The target was a DNA-binding MarR family transcriptional regulator from Parvularcula.

Target sequence: MEVDGKERQAQGVAQILTQLSRQVLEKREVDDLHAVQWSALRYFQRAGRRASTVMGLSRYLGNTTGSASRTAKSLLDRGLIRGEPARHDGRSVLFSLTKAGQAALQRDPLLDVVAALSVLESDELALLGDLLDKVQVAMTEARNGAV

Starting minibinder sequence: SLKNDVKTKFHEILVPSGYQDPKVMKLRKKVIKLLKKVDKEKDEKKKNKMLNKIMKLMKPHADYYLKDD

Structure prediction before any mutation:
Amino acid sequence: MEVDGKERQAQGVAQILTQLSRQVLEKREVDDLHAVQWSALRYFQRAGRRASTVMGLSRYLGNTTGSASRTAKSLLDRGLIRGEPARHDGRSVLFSLTKAGQAALQRDPLLDVVAALSVLESDELALLGDLLDKVQVAMTEARNGAV
Amino acid sequence: SLKNDVKTKFHEILVPSGYQDPKVMKLRKKVIKLLKKVDKEKDEKKKNKMLNKIMKLMKPHADYYLKDD
């Protein structure tokens, strides 16, 4: 049956978003890193000190703290991040990038998408960010409501 | 522009929060409401004052989620 025009537009946009995501996720392993490891490096590069924990990473990735802990351990084992005990709470570990981790991010597959976004004017990029934040909230709410 | 700086900072908090920190999502509701008021304001000096107030509101969350420089 015929789909209305707004739904057809949404299907087209969803396909474009999927194709852009695949370009990042299906990039060959340049430094022998998988997509989730790249995401964790990006997180620790930007995250504030108190958020640089397994719990913060799990929120960012949308997975369990167990899965996030395994990802952090793999980066530790590779020497791309380092950890230290939180001063006020000795049970938490605070992570930061090593020099090797910072160097690896210079080869991050996401950089191709960042460069492509430069074709947008500043106002267009700001609007795109607003719209994508809206969509992200809607997807998060649908996931929580489907429980 | 200052409005774009506010939006950029706002996005920079949302992403590391994974859209799943309740305090950040409450902030989001406030920021969106205040930005709509900014859009209706015609006096540029008043707009900038409102935008700086939003920046102050975001600061504790930015301090938590973003590195200082």

Each variant's structure and change in binding were computed predictions, not measurements.

The modeled complex suggested that K67G loosened binding relative to the starting design. Lys67, in the binder's C-terminal tail, had rested against the target's Gln45 and Arg46 and formed hydrogen bonds to the backbone of Phe44, Arg46 and Ala47. Glycine managed only a glancing contact with target Gly48. Removing the long side chain and making the backbone more flexible probably left the tail poorly anchored. The starting design remained the current lead.

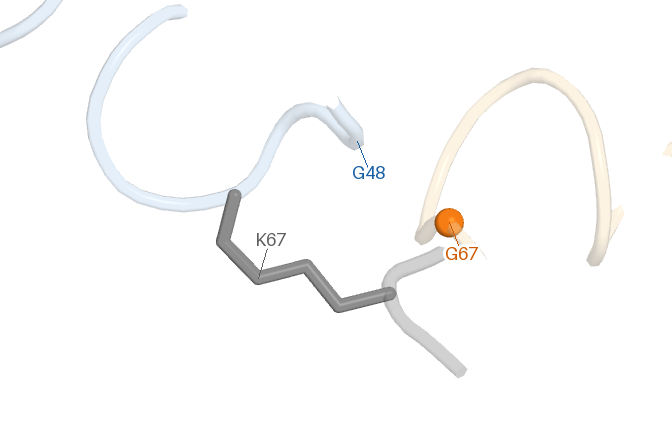
K67G near target Gly48, with the old binder laid onto the new pose, the old side chain in gray, the new residue in orange and the target in blue. Each close-up shows one of several predicted models, with close polar atoms joined by dashes; the description keeps to bonds found in a majority of the models.

With Y64S included, the binder was expected to fall far short of the current lead. Tyr64, on the binder's third helix, had lain against the target's Arg50 and Ala51. Serine retains a hydroxyl but has no ring to cover such a surface. The candidate could not be placed reliably on the target, so lost packing was a plausible cause but not a visible one.

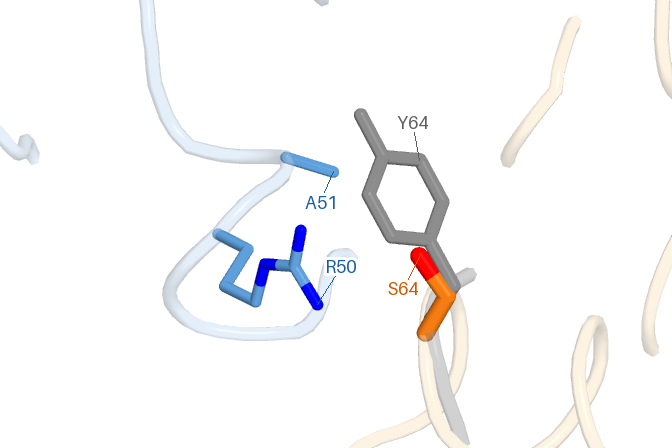
Y64S with target Arg50 and Ala51.

Against the current lead, the pair L14A and Y19F gave weaker predicted binding. Leu14, on the binder's first helix, had only brushed target Asp133, and alanine made no consistent contact. Tyr19, in the following loop, had hydrogen-bonded to Asp133 while packing against that residue, Gln136 and Val137. Phenylalanine, lacking the hydroxyl, kept only the contact with Gln136. The missing hydrogen bond was an attractive explanation, although the two replacements were not separated.

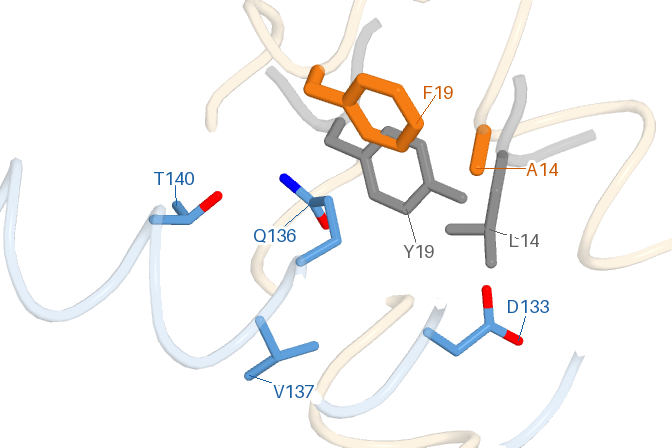
Y19F and L14A with target Asp133, Gln136, Val137 and Thr140.

For this binder, S17R was predicted to hinder binding. Ser17, at the end of the first helix, had grazed target Arg59, and arginine made similarly faint contact with Arg59 and Tyr60. Meanwhile, binder Asp21 lost its salt bridge to Arg59, and binder Pro16 moved from target Tyr43 to Tyr60. A bulky positive side chain beside a target arginine may have unsettled this region.

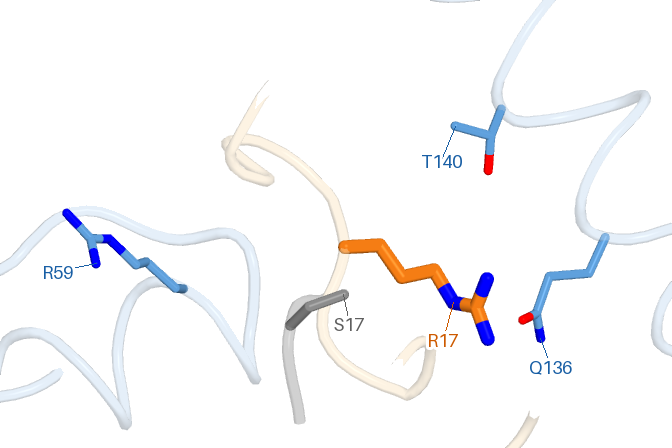
S17R with target Arg59, Gln136 and Thr140, the old binder laid onto the new pose.

Modeling suggested that Y64V greatly loosened binding compared with the current lead. No dependable arrangement of the complex emerged. Valine is hydrophobic, but it is short, branched near the backbone and less favorable in a helix. Taken with the serine result, this implied that the target's Arg50 and Ala51 called for the reach and flat face of a ring, which neither small side chain supplied.

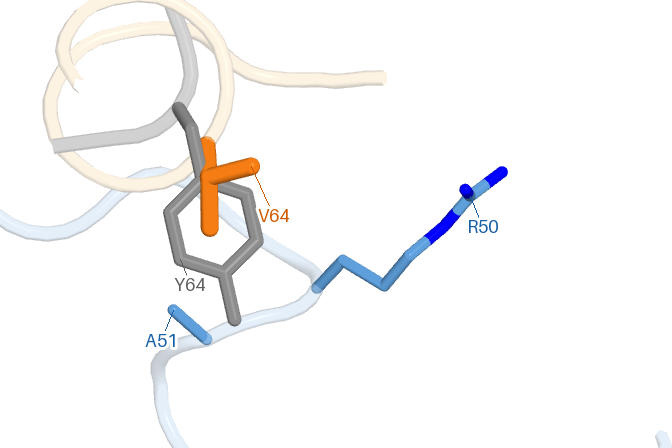
Y64V with target Arg50 and Ala51.

A candidate carrying R28H was expected to track the current lead closely in binding. Arg28, on the binder's second helix, had leaned on target Val137. Histidine preserved that contact and added packing and a hydrogen bond with Asp133. Elsewhere, binder Asn4 lost its hydrogen bond to target Asp123, and binder Lys7 and Tyr65 lost packing against Asp130 and Ala51, respectively. Gains and losses apparently canceled, and the replacement was not kept.

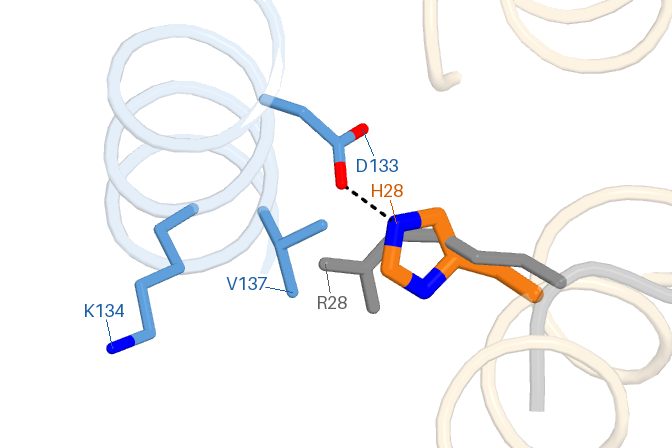
R28H with target Asp133, Lys134 and Val137.

With K7Y and D63W together, computed binding was far weaker than for the current lead. Lys7, on the binder's first helix, had formed a salt bridge with target Asp130, whereas Asp63, on the third, had no regular partner on the target. Tyrosine could not supply the lost charge, and tryptophan added considerable bulk. Either might have been responsible, since the binder's placement was too uncertain to interpret.

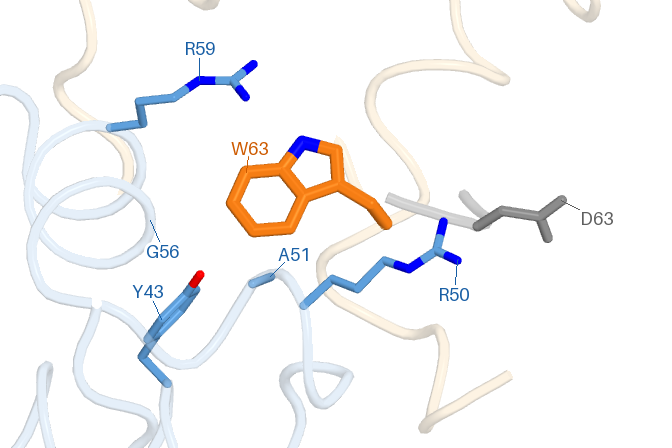
D63W with target Tyr43, Arg50, Ala51, Gly56 and Arg59.

The combination of Y19A and Q20R hindered binding in the model. Both positions lay in the loop after the binder's first helix. Alanine gave up the tyrosine's hydrogen bond and packing, merely skimming target Gln136 and Thr140. Binder Gln20 had hydrogen-bonded to the backbone of target Arg59, while arginine settled against Gly62, near the like charge of target Arg143. A new salt bridge from binder Glu12 to target Arg46 was evidently insufficient compensation.

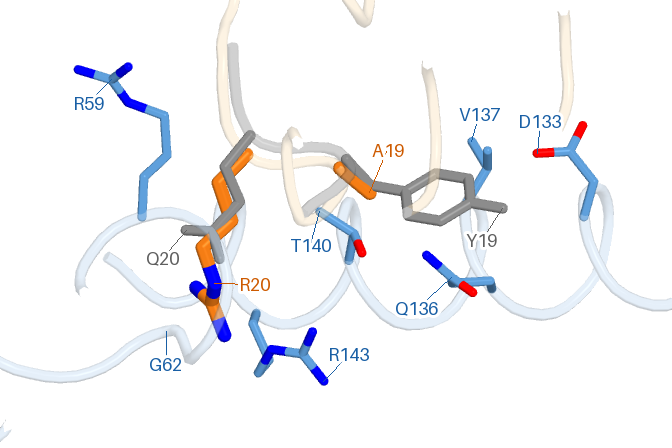
Q20R and Y19A with target Arg59, Gly62, Asp133, Gln136, Thr140 and Arg143.

The prediction for H11F with L66P was a much looser complex than that of the current lead. His11, on the binder's first helix, had lightly touched target Asp133, and Leu66, in the tail, had done the same at Arg46, Ala47 and Gly48. These faint contacts did not explain so large a loss, and the candidate had no trustworthy bound structure. Phenylalanine may have been ill suited to an acidic surface, or proline may have distorted the tail between residues that bonded to the target's backbone.

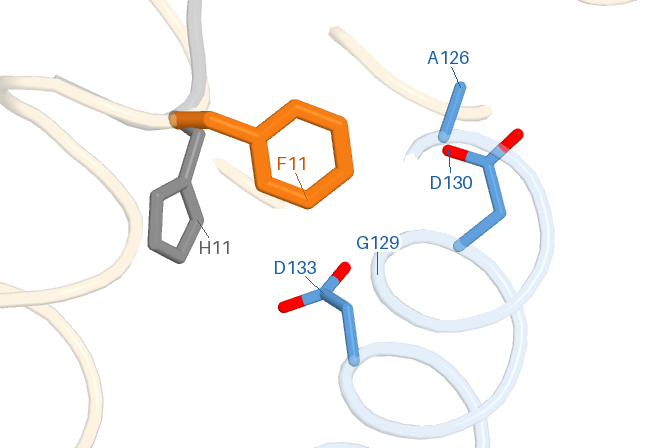
H11F with target Ala126, Gly129, Asp130 and Asp133.

With R28M in place, the binder was predicted to underperform the current lead. Methionine maintained the second helix's contact with target Val137 and also reached Asp133. Binder Lys29 gained a salt bridge to target Glu141, while Asn4 lost its hydrogen bond to target Asp123. Since histidine had been tolerated despite that same loss, position 28 seemed to prefer a side chain able to offer a polar partner to Asp133.

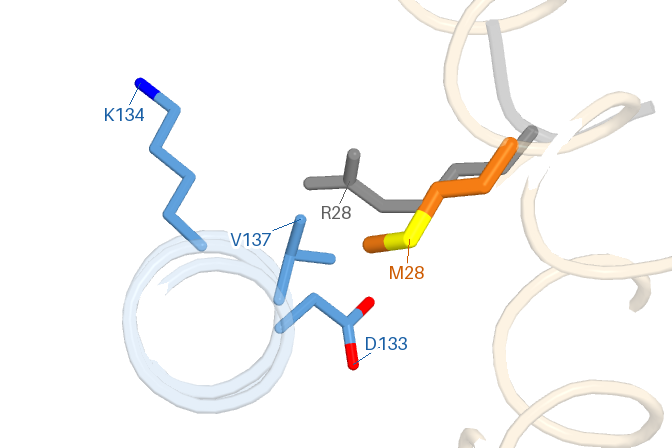
R28M with target Asp133, Lys134 and Val137.

Set beside the current lead, S17A was equivalent in predicted binding. Alanine, like serine, made only marginal contact with target Arg59, suggesting that the hydroxyl at this end of the first helix contributed little. Binder Asn4 gained a hydrogen bond to target Ser122, and binder His11 came to rest on Asp130, without a net benefit. The current lead kept its serine.

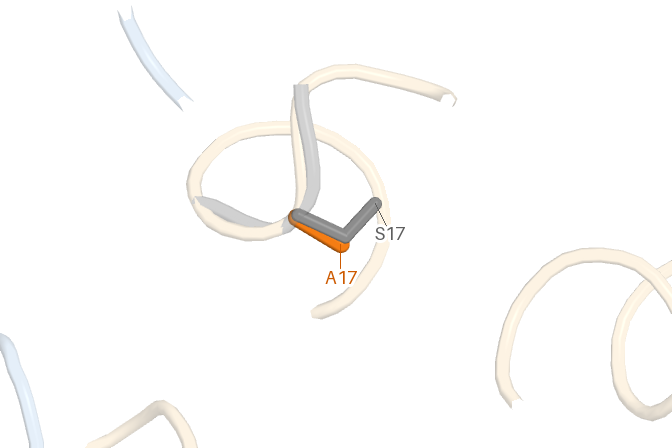
S17A, with no target residue close enough to be drawn.

In this binder, M25F was computed to impair binding. Met25, on the second helix, had scarcely reached target Val137, whereas phenylalanine lay against Val137, Thr140 and Glu141. On the first helix, however, Asn4 lost its bond to target Asp123, and Lys7 and Val15 lost their packing against target Asp130 and Tyr60. The ring may have improved the local fit at the cost of unseating the neighboring helix.

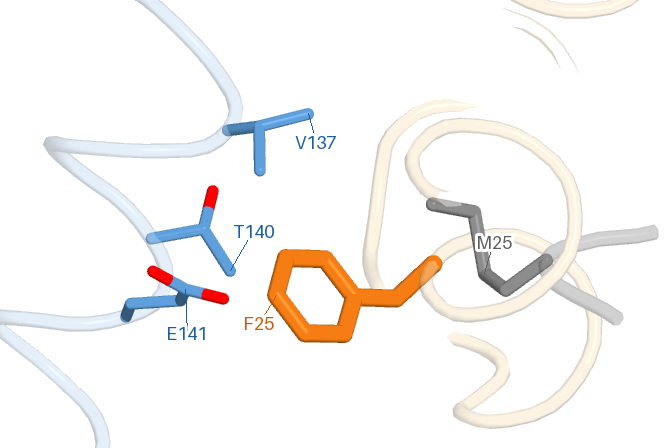
M25F with target Val137, Thr140 and Glu141.

The modeled complex indicated that S17Q with R28W loosened binding relative to the current lead. Glutamine traded a faint contact with target Arg59 for equally faint ones with Tyr43 and Tyr60, and tryptophan extended the packing at Val137 to Gln136. Binder Val15 and Pro16 lost their hold on the two target tyrosines, and Asp21 lost its salt bridge to target Arg59. That bridge had also disappeared with S17R, hinting that long side chains fitted poorly at position 17, though the tryptophan could equally have contributed.

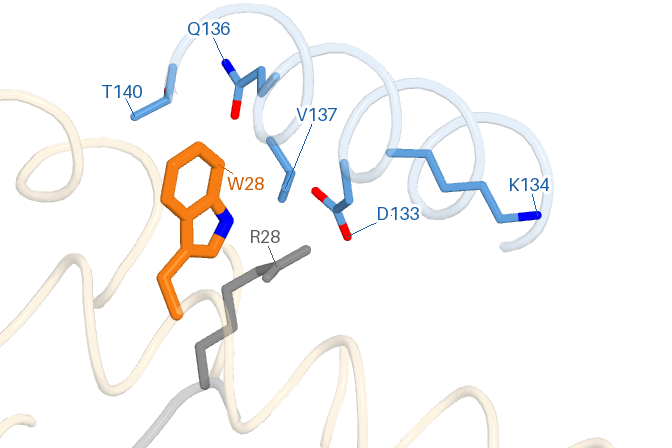
R28W with target Asp133, Lys134, Gln136, Val137 and Thr140.

A binder containing V15L and L66D was expected to bind less well than the current lead. Val15, on the first helix, had sat against target Tyr60, but leucine met Gly129 and Asp133 instead, and the binder shifted on the target. In the tail, Asp66 formed a main-chain hydrogen bond with target Gly48, where leucine had made only light contact. Binder Asn4, Lys7 and Pro16 all lost interactions. Extra bulk at position 15 could have driven the shift, but its effect was not isolated.

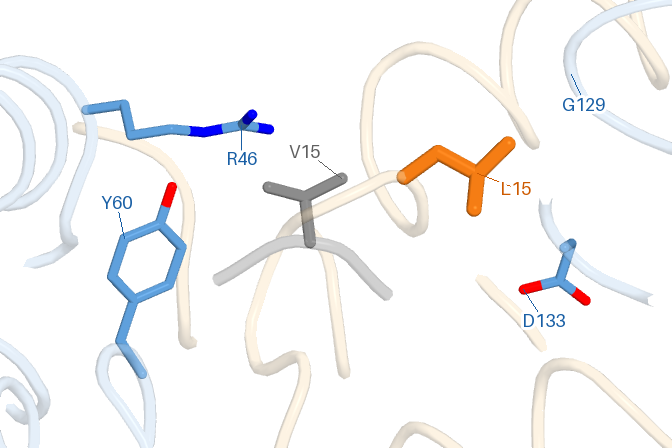
V15L with target Arg46, Tyr60, Gly129 and Asp133.

Compared with the current lead, V15A gave stronger predicted binding. Alanine retained little of valine's contact with target Tyr60, and the salt bridge from binder Asp21 to target Arg59 was lost. Earlier in the first helix, however, Asn4 gained a hydrogen bond to target Ser122, and Lys7 and His11 closed onto target Ala126. A small, helix-favoring residue probably let the whole helix seat better. This candidate became the current lead.

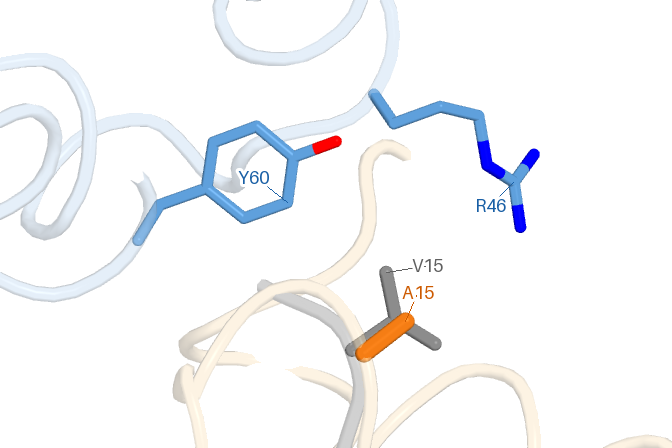
V15A with target Arg46 and Tyr60.

Added to the V15A design, Y65T was predicted to hinder binding severely. Tyr65, at the end of the third helix, had covered target Ala51 and shared a main-chain hydrogen bond with Gly48. Threonine only brushed Arg46, Ala47 and Gly48, and the newly gained contacts of binder Asn4 and Lys7 disappeared. Threonine has the same backbone groups as tyrosine, so the ring had presumably helped hold them in position. Tyr65 was retained.

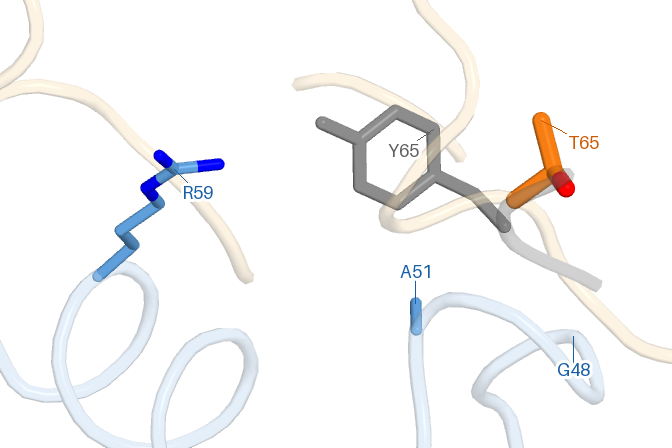
Y65T with target Gly48, Ala51 and Arg59.

Modeling suggested that P16M with D69Q greatly tightened binding relative to the current lead. Pro16, late in the binder's first helix, had rested on target Tyr43, while methionine spread across Tyr43, Arg46 and Ala47. At the binder's C-terminus, Asp69 had grazed Arg46, and glutamine found no lasting contact. Binder Lys67 lost its hydrogen bond to the backbone of Ala47. Methionine seemed the likelier source of the gain, offering a longer, flexible nonpolar side chain and the backbone NH that proline lacks, but neither replacement was tried alone. Both joined V15A in the current lead.

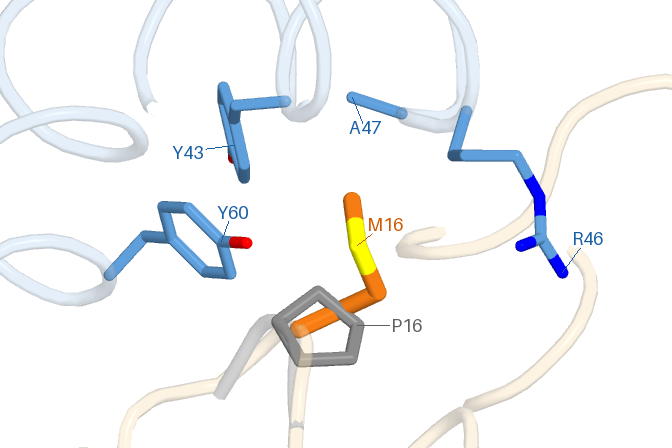
P16M with target Tyr43, Arg46, Ala47 and Tyr60.

With Y19E and Q20I included, the binder was expected to underperform the current lead by a wide margin. In the binder's loop, glutamate abandoned the tyrosine's site on target Asp133, Gln136 and Val137 and made a main-chain hydrogen bond with Arg59. Isoleucine lay against target Thr140, whereas Gln20 had rested on Arg59 in the current lead. Loss of the ring and repulsion from Asp133 may have rearranged the loop, although isoleucine's share was unknown. Neither replacement was kept.

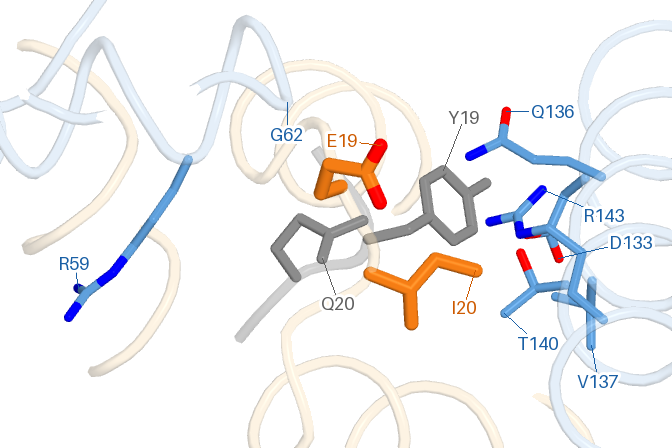
Y19E and Q20I with target Arg59, Asp133, Gln136, Val137 and Thr140.

The best design overall carried V15A, P16M and D69Q. It was predicted to bind far better than the starting minibinder, and its interface was modeled with confidence.

Final sequence: SLKNDVKTKFHEILAMSGYQDPKVMKLRKKVIKLLKKVDKEKDEKKKNKMLNKIMKLMKPHADYYLKDQ

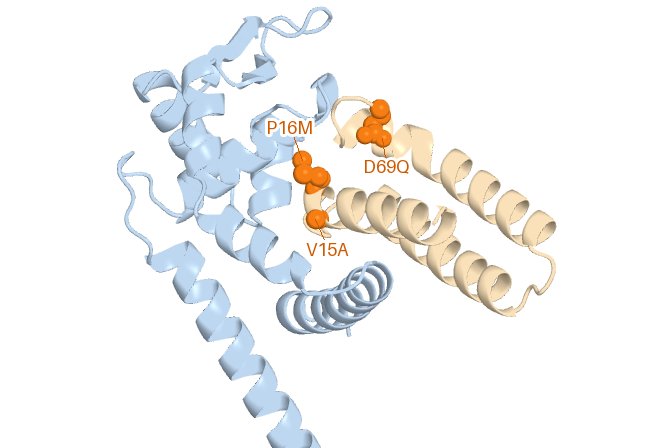
The whole final complex, with the target in pale blue, the binder in pale orange and the side chains changed by V15A, P16M and D69Q as orange spheres.

The predictions favored a binder whose first helix lay closely along the target and presented polar or oppositely charged partners to its surface. In the final model, binder Asn4 hydrogen-bonded to target Ser122 and Asp123, binder Lys7 and His11 engaged Ala126 and Asp130, and binder Glu12 paired with Arg46. A small side chain was preferred at position 15. A long, flexible nonpolar one appeared to suit position 16, against target Tyr43, Arg46 and Ala47, with the reservation that it arrived together with D69Q.

Beyond that helix, the models favored tyrosine at binder position 19, where it combined packing with a hydrogen bond to target Asp133, though every change there was paired with another. Glutamine remained at position 20, beside target Arg59. Position 28 accepted arginine or histidine, each able to touch target Val137 and make a polar interaction with Asp133. At the other end of the binder, Tyr64, Tyr65 and Lys67 held the target segment from Phe44 to Ala51 through packing and hydrogen bonds to its backbone.

The predictions argued against shrinking those C-terminal anchors, especially the tyrosines, and against arginine at position 17, phenylalanine at 25 or methionine at 28. Paired replacements gave more tentative warnings against removing the charge of Lys7, putting proline in the tail or bringing like charges near target Asp133 and Arg143. Extra contact at a single position was a poor guide to predicted affinity, because it often came with losses elsewhere in the interface.